Editing a Minibinder Against Rhizobium Phasin

The target was phasin from Rhizobium, possibly just one domain of it: MSKTADKLSQAAETSEFPTFDPSEATDQLLVIAEKRVEQSTEAIAKFQSSAEENQKVLKSTFETAWLVGNELALTTIAALRANTEAHFSYLQALAVQSHCPR

The starting design was a 93-residue minibinder: SLEDALKSFTLLVIIIVLIPIIRAFIRENPDIADELKKILPDAEEAYDRFEKTGDRDQFIEDLLSILDKLEKVGKPKLKQVAAQFRKNVEALQ

Predicted structure:
Amino acid sequence: MSKTADKLSQAAETSEFPTFDPSEATDQLLVIAEKRVEQSTEAIAKFQSSAEENQKVLKSTFETAWLVGNELALTTIAALRANTEAHFSYLQALAVQSHCPR
Amino acid sequence: SLEDALKSFTLLVIIIVLIPIIRAFIRENPDIADELKKILPDAEEAYDRFEKTGDRDQFIEDLLSILDKLEKVGKPKLKQVAAQFRKNVEALQ
């Protein structure tokens, strides 16, 4: 977690654009802004696709376990599923915050 | 990467779910209990190794080996579980 936060702080690269010419700086800002929007959108889409794939695997794992578990195993599996879904939602929320810092 | 972290998390869930399933089969199936008792430590060791090393490729290999052993036990319900969990692990490779 702290390594990921440190890297995201370090990766805020839009500050590289300043040159002395005001019209050139304006053009550079537009390019940087456009690139940042494209990177954020693509990064979010890749994460969402990966999250959906993992979610399908998690669902399949728990559904398979439910079919064959005894009553004690089912209680444990239900608790694990609830905990897993909560952790997964938290990781998704952190990823959105990472791609839209501040 | 966040994608790698999701895969590792999901693989960990698979083994955490698999261990109590193996224990349940040991309880309910005396005819295969001795064989499953030999496999259960492999699953526990794979979990411990992955937790200590973070080596996802090795963990996938460990999981697939364990699932192959479970399929070969010959119990139909266990074979069904092992086959589905194998597909799940392979989807994360």
């Amino acid at each position: 977690m702290s390594k990921t936060a440190d890297k995201l702080s370090q990766a805020a690269e839009t500050s590289e654009f300043p040159t002395f010419d005001p019209s050139e700086a304006t053009d550079q800002l537009l390019v940087i802004a456009e690139k940042r929007v494209e990177q954020s959108t693509e990064a979010i889409a890749k994460f969402q696709s990966s999250a959906e794939e993992n979610q399908k695997v998690l669902k399949s794992t728990f559904e398979t376990a439910w079919l064959v578990g005894n009553e004690l195993a089912l209680t444990t599996i239900a608790a694990l599923r609830a905990n897993t879904e909560a952790h997964f939602s938290y990781l998704q929320a952190l990823a959105v915050q990472s791609h839209c810092p501040r | 990467s966040l994608e790698d972290a999701l895969k590792s998390f999901t693989l960990l869930v698979i083994i955490i779910v698999l261990i109590p399933i193996i224990r349940a089969f040991i309880r309910e199936n005396p005819d295969i209990a001795d064989e499953l008792k030999k496999i259960l430590p492999d699953a526990e060791e794979a979990y411990d190794r992955f937790e200590k090393t973070g080596d996802r490729d090795q963990f996938i290999e460990d999981l697939l080996s364990i699932l192959d052993k479970l399929e070969k036990v010959g119990k139909p319900k266990l074979k069904q579980v092992a086959a589905q969990f194998r597909k799940n692990v392979e989807a994360l490779q």

The site was a long, mostly helical surface. The binder's first helix lay along a largely nonpolar strip of the target, including F47, L58, F62, L80 and F88, and reached the loop at N70. Its fourth helix covered target V57, S60, T61, T64 and V68. Every structure and binding outcome here was computed, with none measured by experiment. Edits always refer to binder residues, and each design was built on and compared with the best so far, called the working design.

1. The first design was L6->Y + F9->L + E28->R. L6 had packed against target F47, S50, A51 and F88, F9 against target T84 and H87, and E28 had hydrogen-bonded to target N70. As a result of these edits, predicted affinity decreased. No reliable pose emerged. Tyrosine may have crowded its site, or leucine underfilled its own, but the effects could not be separated.

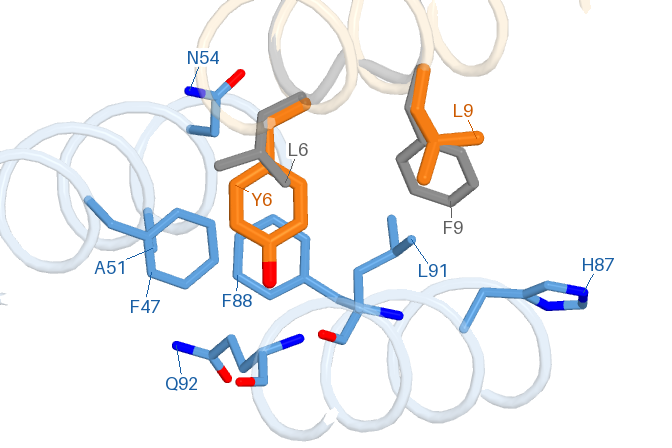
L6->Y + F9->L overlaid on the earlier pose near target F47, H87 and F88, with old side chains gray, new ones orange and target residues blue. The close-ups each come from a single predicted structure, whose polar contacts are dashed; the text follows the consensus of the predictions, so the two can differ.

2. Next came I14->V + I16->Q + P20->I. I14 had grazed target V57 and T61, I16 had rested on target L80, and P20 had made no lasting contact. Applied to the working design, the edits strongly favored predicted binding and were kept. I20 now packed against target A73, T76 and I77, and binder I21 reached target V68, while V14 and Q16 made only glancing contact. Replacing proline plausibly steadied the helix and covered more nonpolar surface, though that edit was never tested alone.

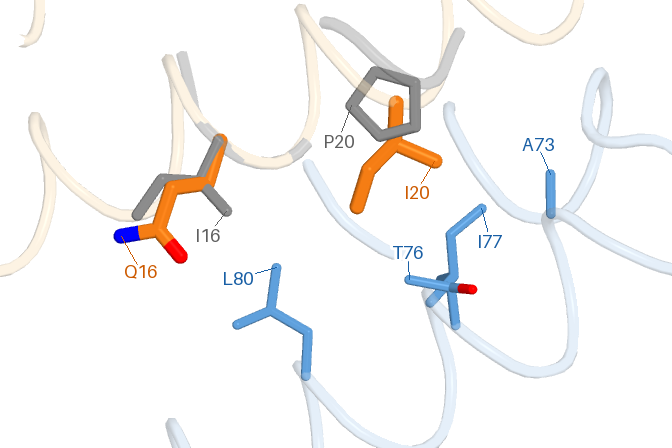
P20->I + I16->Q beside target A73, T76, I77 and L80.

3. L6->A shortened a side chain that had sat among target F47, A51 and F88. It was likely a major setback for binding, by the prediction. Alanine reached only target F88, and binder E3 lost touch with target S50. A lone methyl group probably left this hydrophobic pocket underfilled.

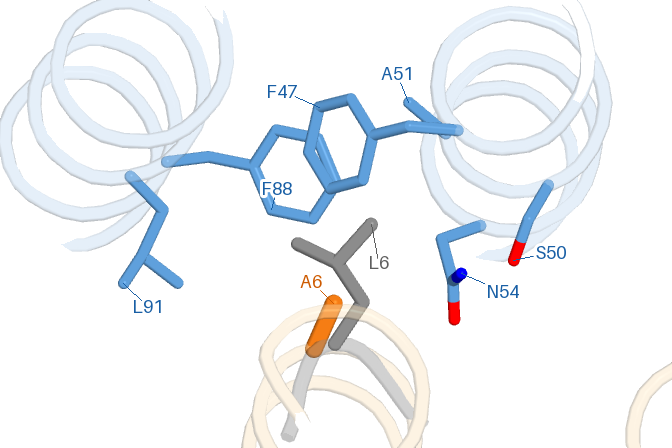
L6->A among target F47, A51 and F88.

4. In I20->V + Q84->N + L92->K, I20 had covered target A73, T76 and I77, Q84 had hydrogen-bonded to target S60 and touched T64, and L92 had lain on target V57. Predicted affinity fell sharply, and the binder could not be placed with confidence. Shorter side chains at 20 and 84, or a charge against valine, could each have contributed.

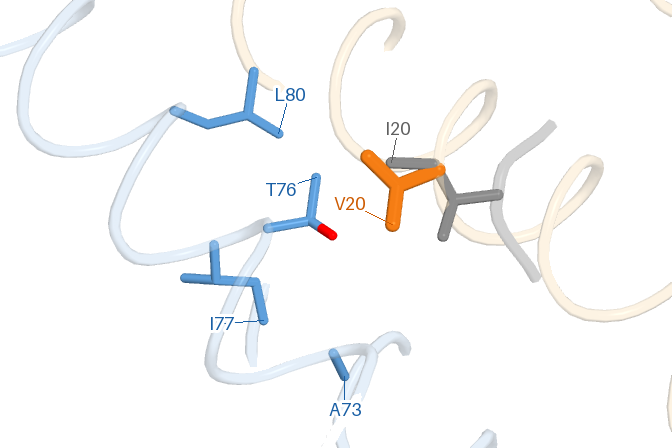
I20->V near target A73, T76 and I77.

5. This design combined I21->F + R27->H + N88->T. I21 had packed on target A65 and V68, R27 had skimmed target N70 and L72, and N88 had touched target V57 while hydrogen-bonding to S60 and T61. The combination strongly disfavored modelled binding and left the pose uncertain. Threonine may have been too short to bridge both hydroxyls, or phenylalanine too bulky for its spot.

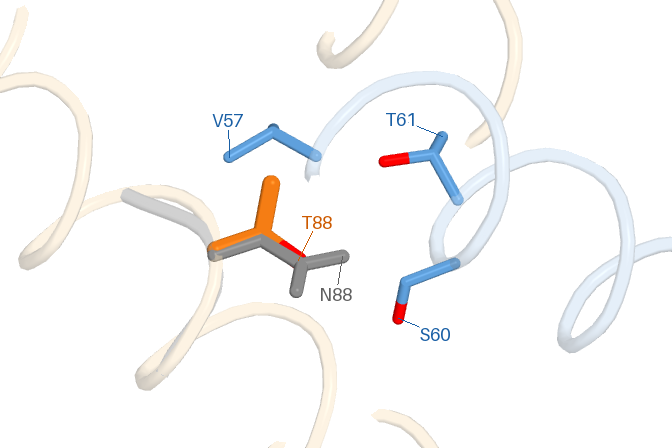
N88->T overlaid on the earlier pose by target V57, S60 and T61.

6. With F9->Q + F25->E + N88->I, F9 had been lying against target T84, H87 and F88, F25 against target V68, and N88 bridging target S60 and T61. The set was predicted to be a large step backward, with no dependable pose. Glutamine lacks an aromatic face and isoleucine's side chain cannot hydrogen-bond, so the changes at 9 and 88 were both plausible causes.

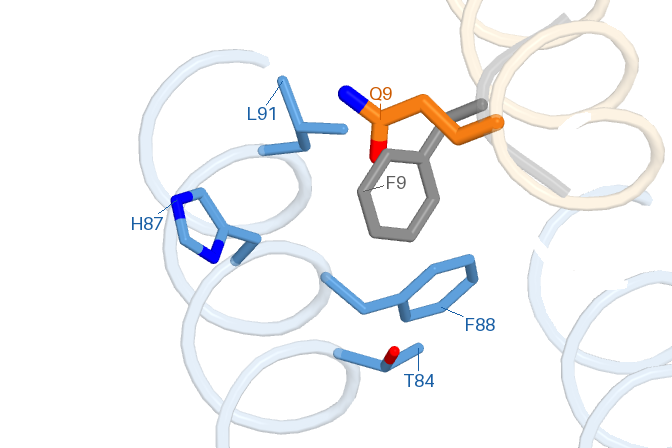
F9->Q overlaid on the earlier pose by target T84, H87 and F88.

7. F9->L + V14->E + L92->E again changed the ring beside target T84, H87 and F88, along with V14, loosely touching target V57 and T61, and L92, on target V57. As a result, computed affinity dropped steeply. No convincing complex formed. Carboxylates are costly to bury, so placing them near target V57 may have compounded the loss of the ring.

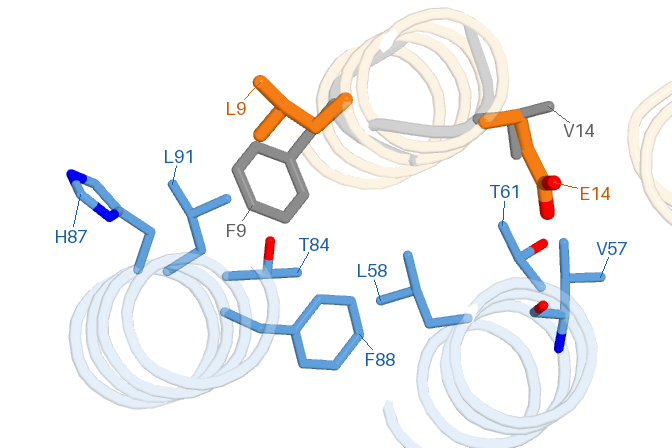
F9->L + V14->E overlaid on the earlier pose near target V57, T61, H87 and F88.

8. A24->Q replaced an alanine that had only brushed target N70 and A73. Applied to the working design, it favored predicted binding and was carried forward. Glutamine hydrogen-bonded to the backbone of target V68 and N70 and packed against G69 and N70. Loops often expose backbone groups that a helix would tie up, and the longer amide side chain apparently reached them.

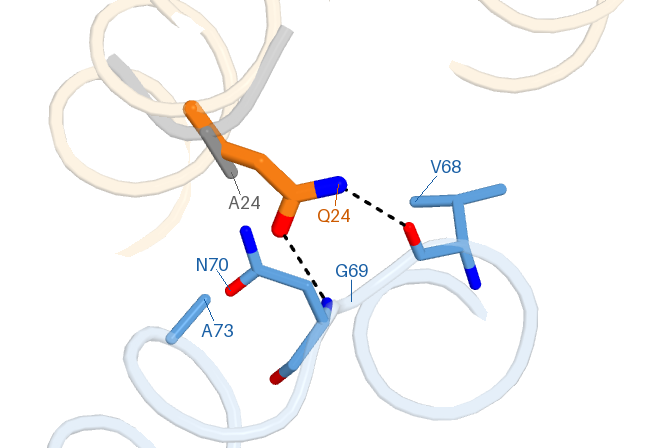
A24->Q beside target V68, G69, N70 and A73.

9. L6->M swapped the leucine nestled among target F47, A51, F88 and L91. It was likely a wash for predicted binding and was not kept. Methionine traded target L91 for S50, and binder V13 picked up target L80. A flexible hydrophobic side chain of similar size seemed to fill the pocket about equally well.

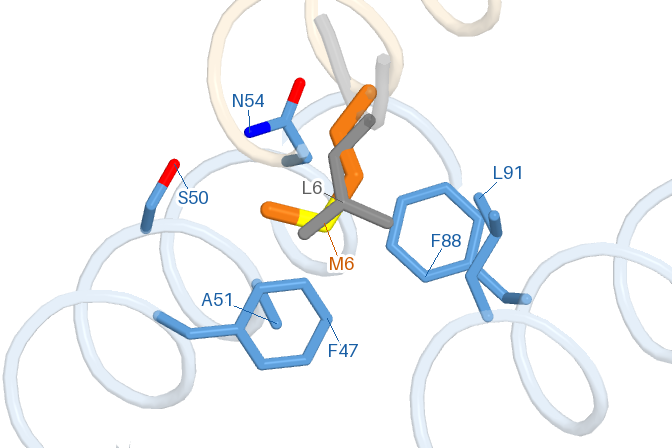
L6->M among target F47, S50, A51, F88 and L91.

10. E3->I changed a glutamate that had leaned on target S50. Predicted affinity held, and the working design kept E3. Isoleucine touched target K46 and F47 as well as S50. The added contacts brought no clear benefit, perhaps because they lay at the edge of the site.

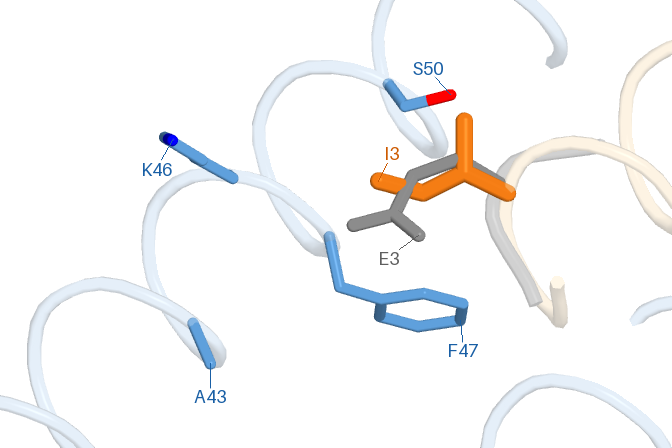
E3->I near target K46, F47 and S50.

11. In T10->G + Q16->E + F25->L, T10 had hydrogen-bonded to target N54 and packed on V57 and L58, Q16 had settled against target L80, and F25 against target V68. Together the edits heavily disfavored computed binding, and no trustworthy pose remained. Glycine removes both hydroxyl and methyl and tends to loosen helices, making it a suspect, as was the new charge beside target L80.

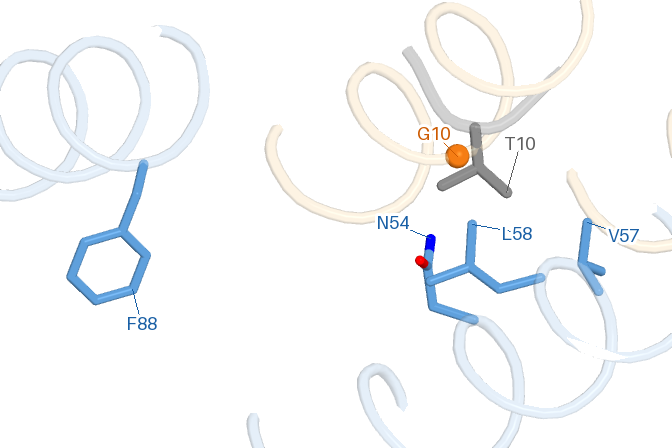
T10->G near target N54, V57 and L58.

12. L2->M altered the leucine touching target F47 and A95. The prediction rated it about even, so it was set aside. Methionine kept the same partners, suggesting that either hydrophobic side chain suited this end of the helix.

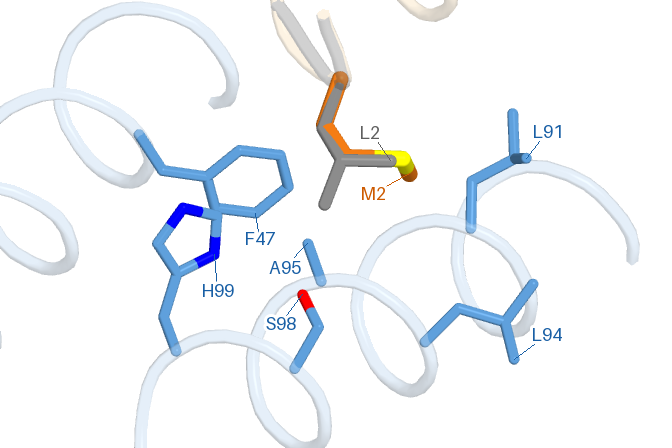
L2->M near target F47 and A95.

13. Next was V13->H + E28->H + Q84->Y. V13 had packed against target L58, F62 and T84, E28 had hydrogen-bonded to target N70, and Q84 to target S60. Modelled affinity decreased greatly. The pose shifted: H13 lost target F62, Y84 lost the bond to target S60, and binder Q24 lost its bond to the target V68 backbone, although H28 still bonded to target N70. A larger, polar ring at the snug position 13 may have displaced the helix.

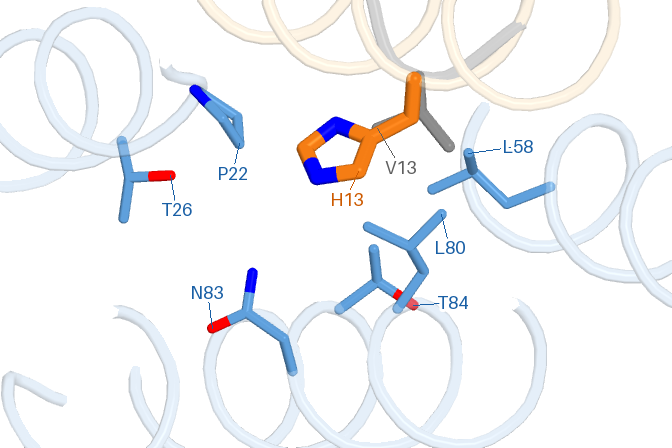
V13->H near target L58, L80 and T84, with the old binder overlaid on the new pose.

14. In L6->M + I21->L + Q24->R, L6 had filled the pocket by target F47 and F88, I21 had touched target A65 and V68, and Q24 had gripped the target loop's backbone. The edits were predicted to strongly disfavor binding. M6 stayed in the pocket and L21 kept its partners, but R24 bonded to target N70 without the former backbone bonds. Binder Q16, I20 and F25 also lost contacts. Since L6->M alone had been neutral, the cost probably arose at 21 or 24.

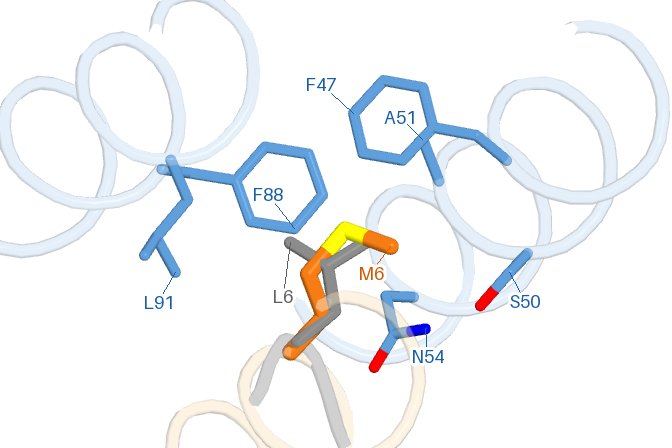
L6->M among target F47, A51 and F88.

15. This design carried L2->M + F25->E + R27->E. L2 had touched target F47 and A95, F25 had packed on target V68, and R27 had grazed target L72. It was likely an improvement in predicted binding and became the working design. M2 kept the same partners, and neither glutamate made steady contact. Binder K77 gained target V68, while binder V81 lost target T64. These contacts did not explain the gain, though the neutral result for L2->M alone pointed toward the glutamates.

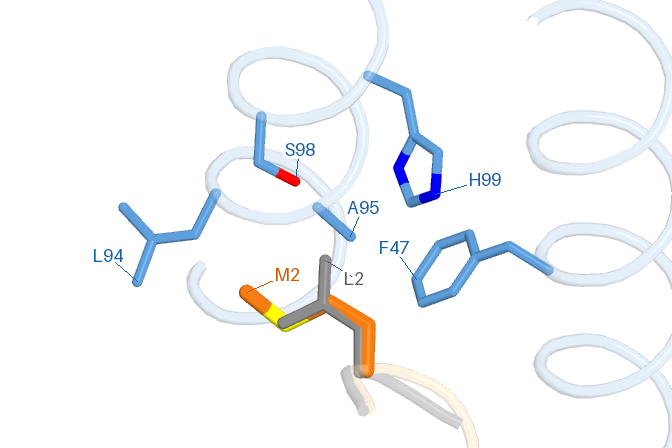
L2->M beside target F47 and A95.

16. Q84->I replaced the glutamine that had hydrogen-bonded to target S60 and packed on T64. Computed affinity stayed about level, and Q84 remained. Isoleucine kept only the contact with target T64, so the hydrogen bond was apparently dispensable, or offset by nonpolar packing.

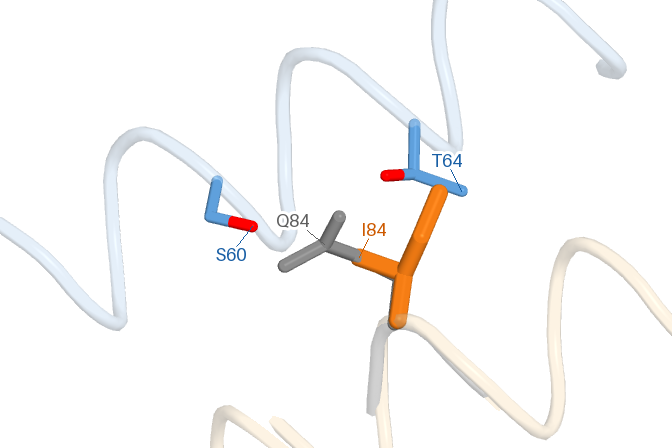
Q84->I beside target S60 and T64.

17. In E28->H + F85->R + L92->K, E28 had bonded to target N70, F85 had covered target T61 and T64, and L92 had rested on target V57. Applied to the working design, these edits markedly disfavored predicted binding, leaving the pose unresolved. Putting positive charges in place of the fourth helix's hydrophobic side chains plausibly disrupted its packing.

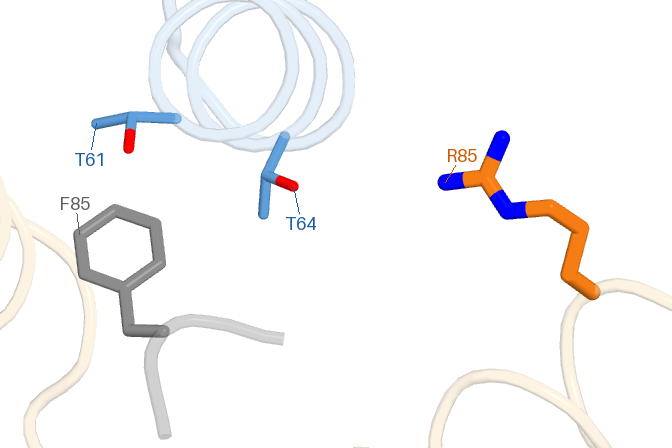
F85->R overlaid on the earlier pose by target T61 and T64.

18. L6->F + Q16->G + E28->K changed the leucine among target F47, A51, F88 and L91, the glutamine on target L80, and the glutamate bonded to target N70. The model indicated a major setback. F6 added target S50 and N54 but lost L91, G16 made no stable contact, and K28 touched target N70 without a hydrogen bond. An oversized ring, a more flexible helix or the missing bond could each have mattered.

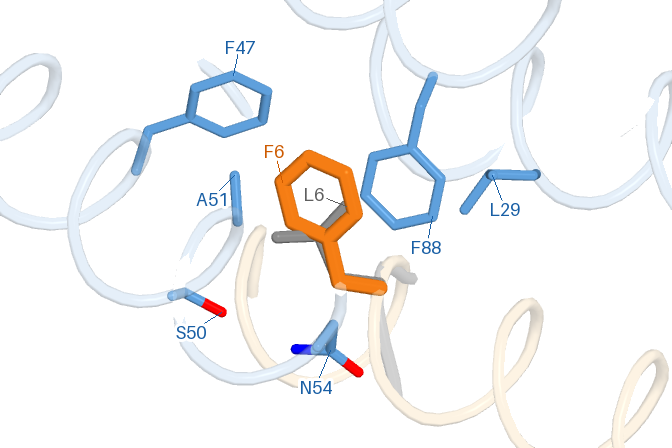
L6->F near target F47, N54 and F88, with the old binder overlaid on the new pose.

19. In Q24->E + E28->Q + N88->D, Q24 had bonded to the backbone of target V68 and N70, E28 to target N70, and N88 to target S60 and T61. As a result of the edits, predicted affinity fell substantially. E24 touched only target A73, and Q28 barely reached target N70. D88 kept its bonds and added one to the target T61 backbone, while binder K77 bonded to the target V68 backbone. Losing the hold at 24 and 28 probably outweighed these gains, since glutamate, unlike glutamine, cannot normally donate a hydrogen bond to a backbone carbonyl.

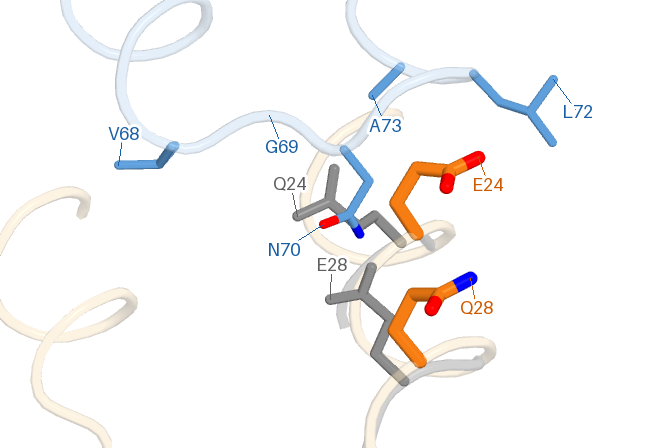
Q24->E + E28->Q beside target V68, N70 and A73.

The best design overall was design 15, carrying L2->M + I14->V + I16->Q + P20->I + A24->Q + F25->E + R27->E: SMEDALKSFTLLVVIQVLIIIIRQEIEENPDIADELKKILPDAEEAYDRFEKTGDRDQFIEDLLSILDKLEKVGKPKLKQVAAQFRKNVEALQ

Its modelled interface was confident, and its predicted binding was far better than the starting design's.

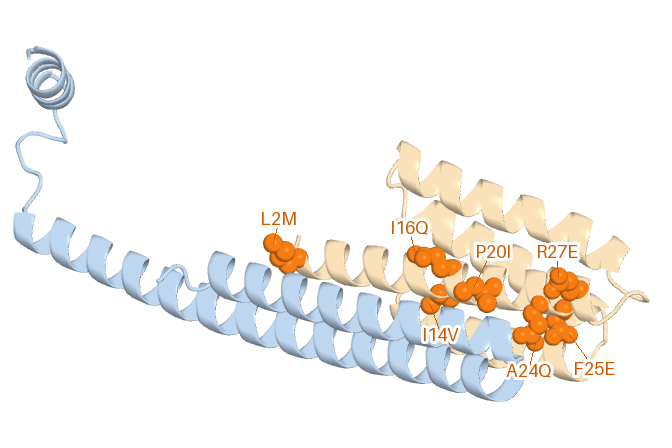
The final complex, with the target pale blue, the binder pale orange and side chains that differ from the start as orange spheres.

The predictions favored a binder with a well-fitted hydrophobic face along its first helix and polar contacts at the target loop. Single edits gave the firmest lessons. Binder position 6 needed a medium hydrophobic side chain, leucine or methionine, against target F47 and F88, with alanine too small. Position 24 preferred glutamine to alanine, reaching the backbone of target V68 and N70. Positions 2, 3 and 84 tolerated the swaps tested singly.

Combined edits and modelled contacts suggested the rest. On the binder's first helix, they favored aromatic F9 by target H87 and F88, T10 bonding to target N54, compact V13 and V17 against target F62, I20 on the patch at target A73, T76 and I77, and E28 at target N70. On its fourth helix, they favored hydrophobic F85 and L92 around N88, whose amide bridged target S60 and T61. Glutamate was acceptable off the interface at 25 and 27. The predictions argued for avoiding glycine within the first helix, bulkier rings at 6, 13 or 21, and charges at 14, 24, 85 or 92, although each was only tested alongside other edits.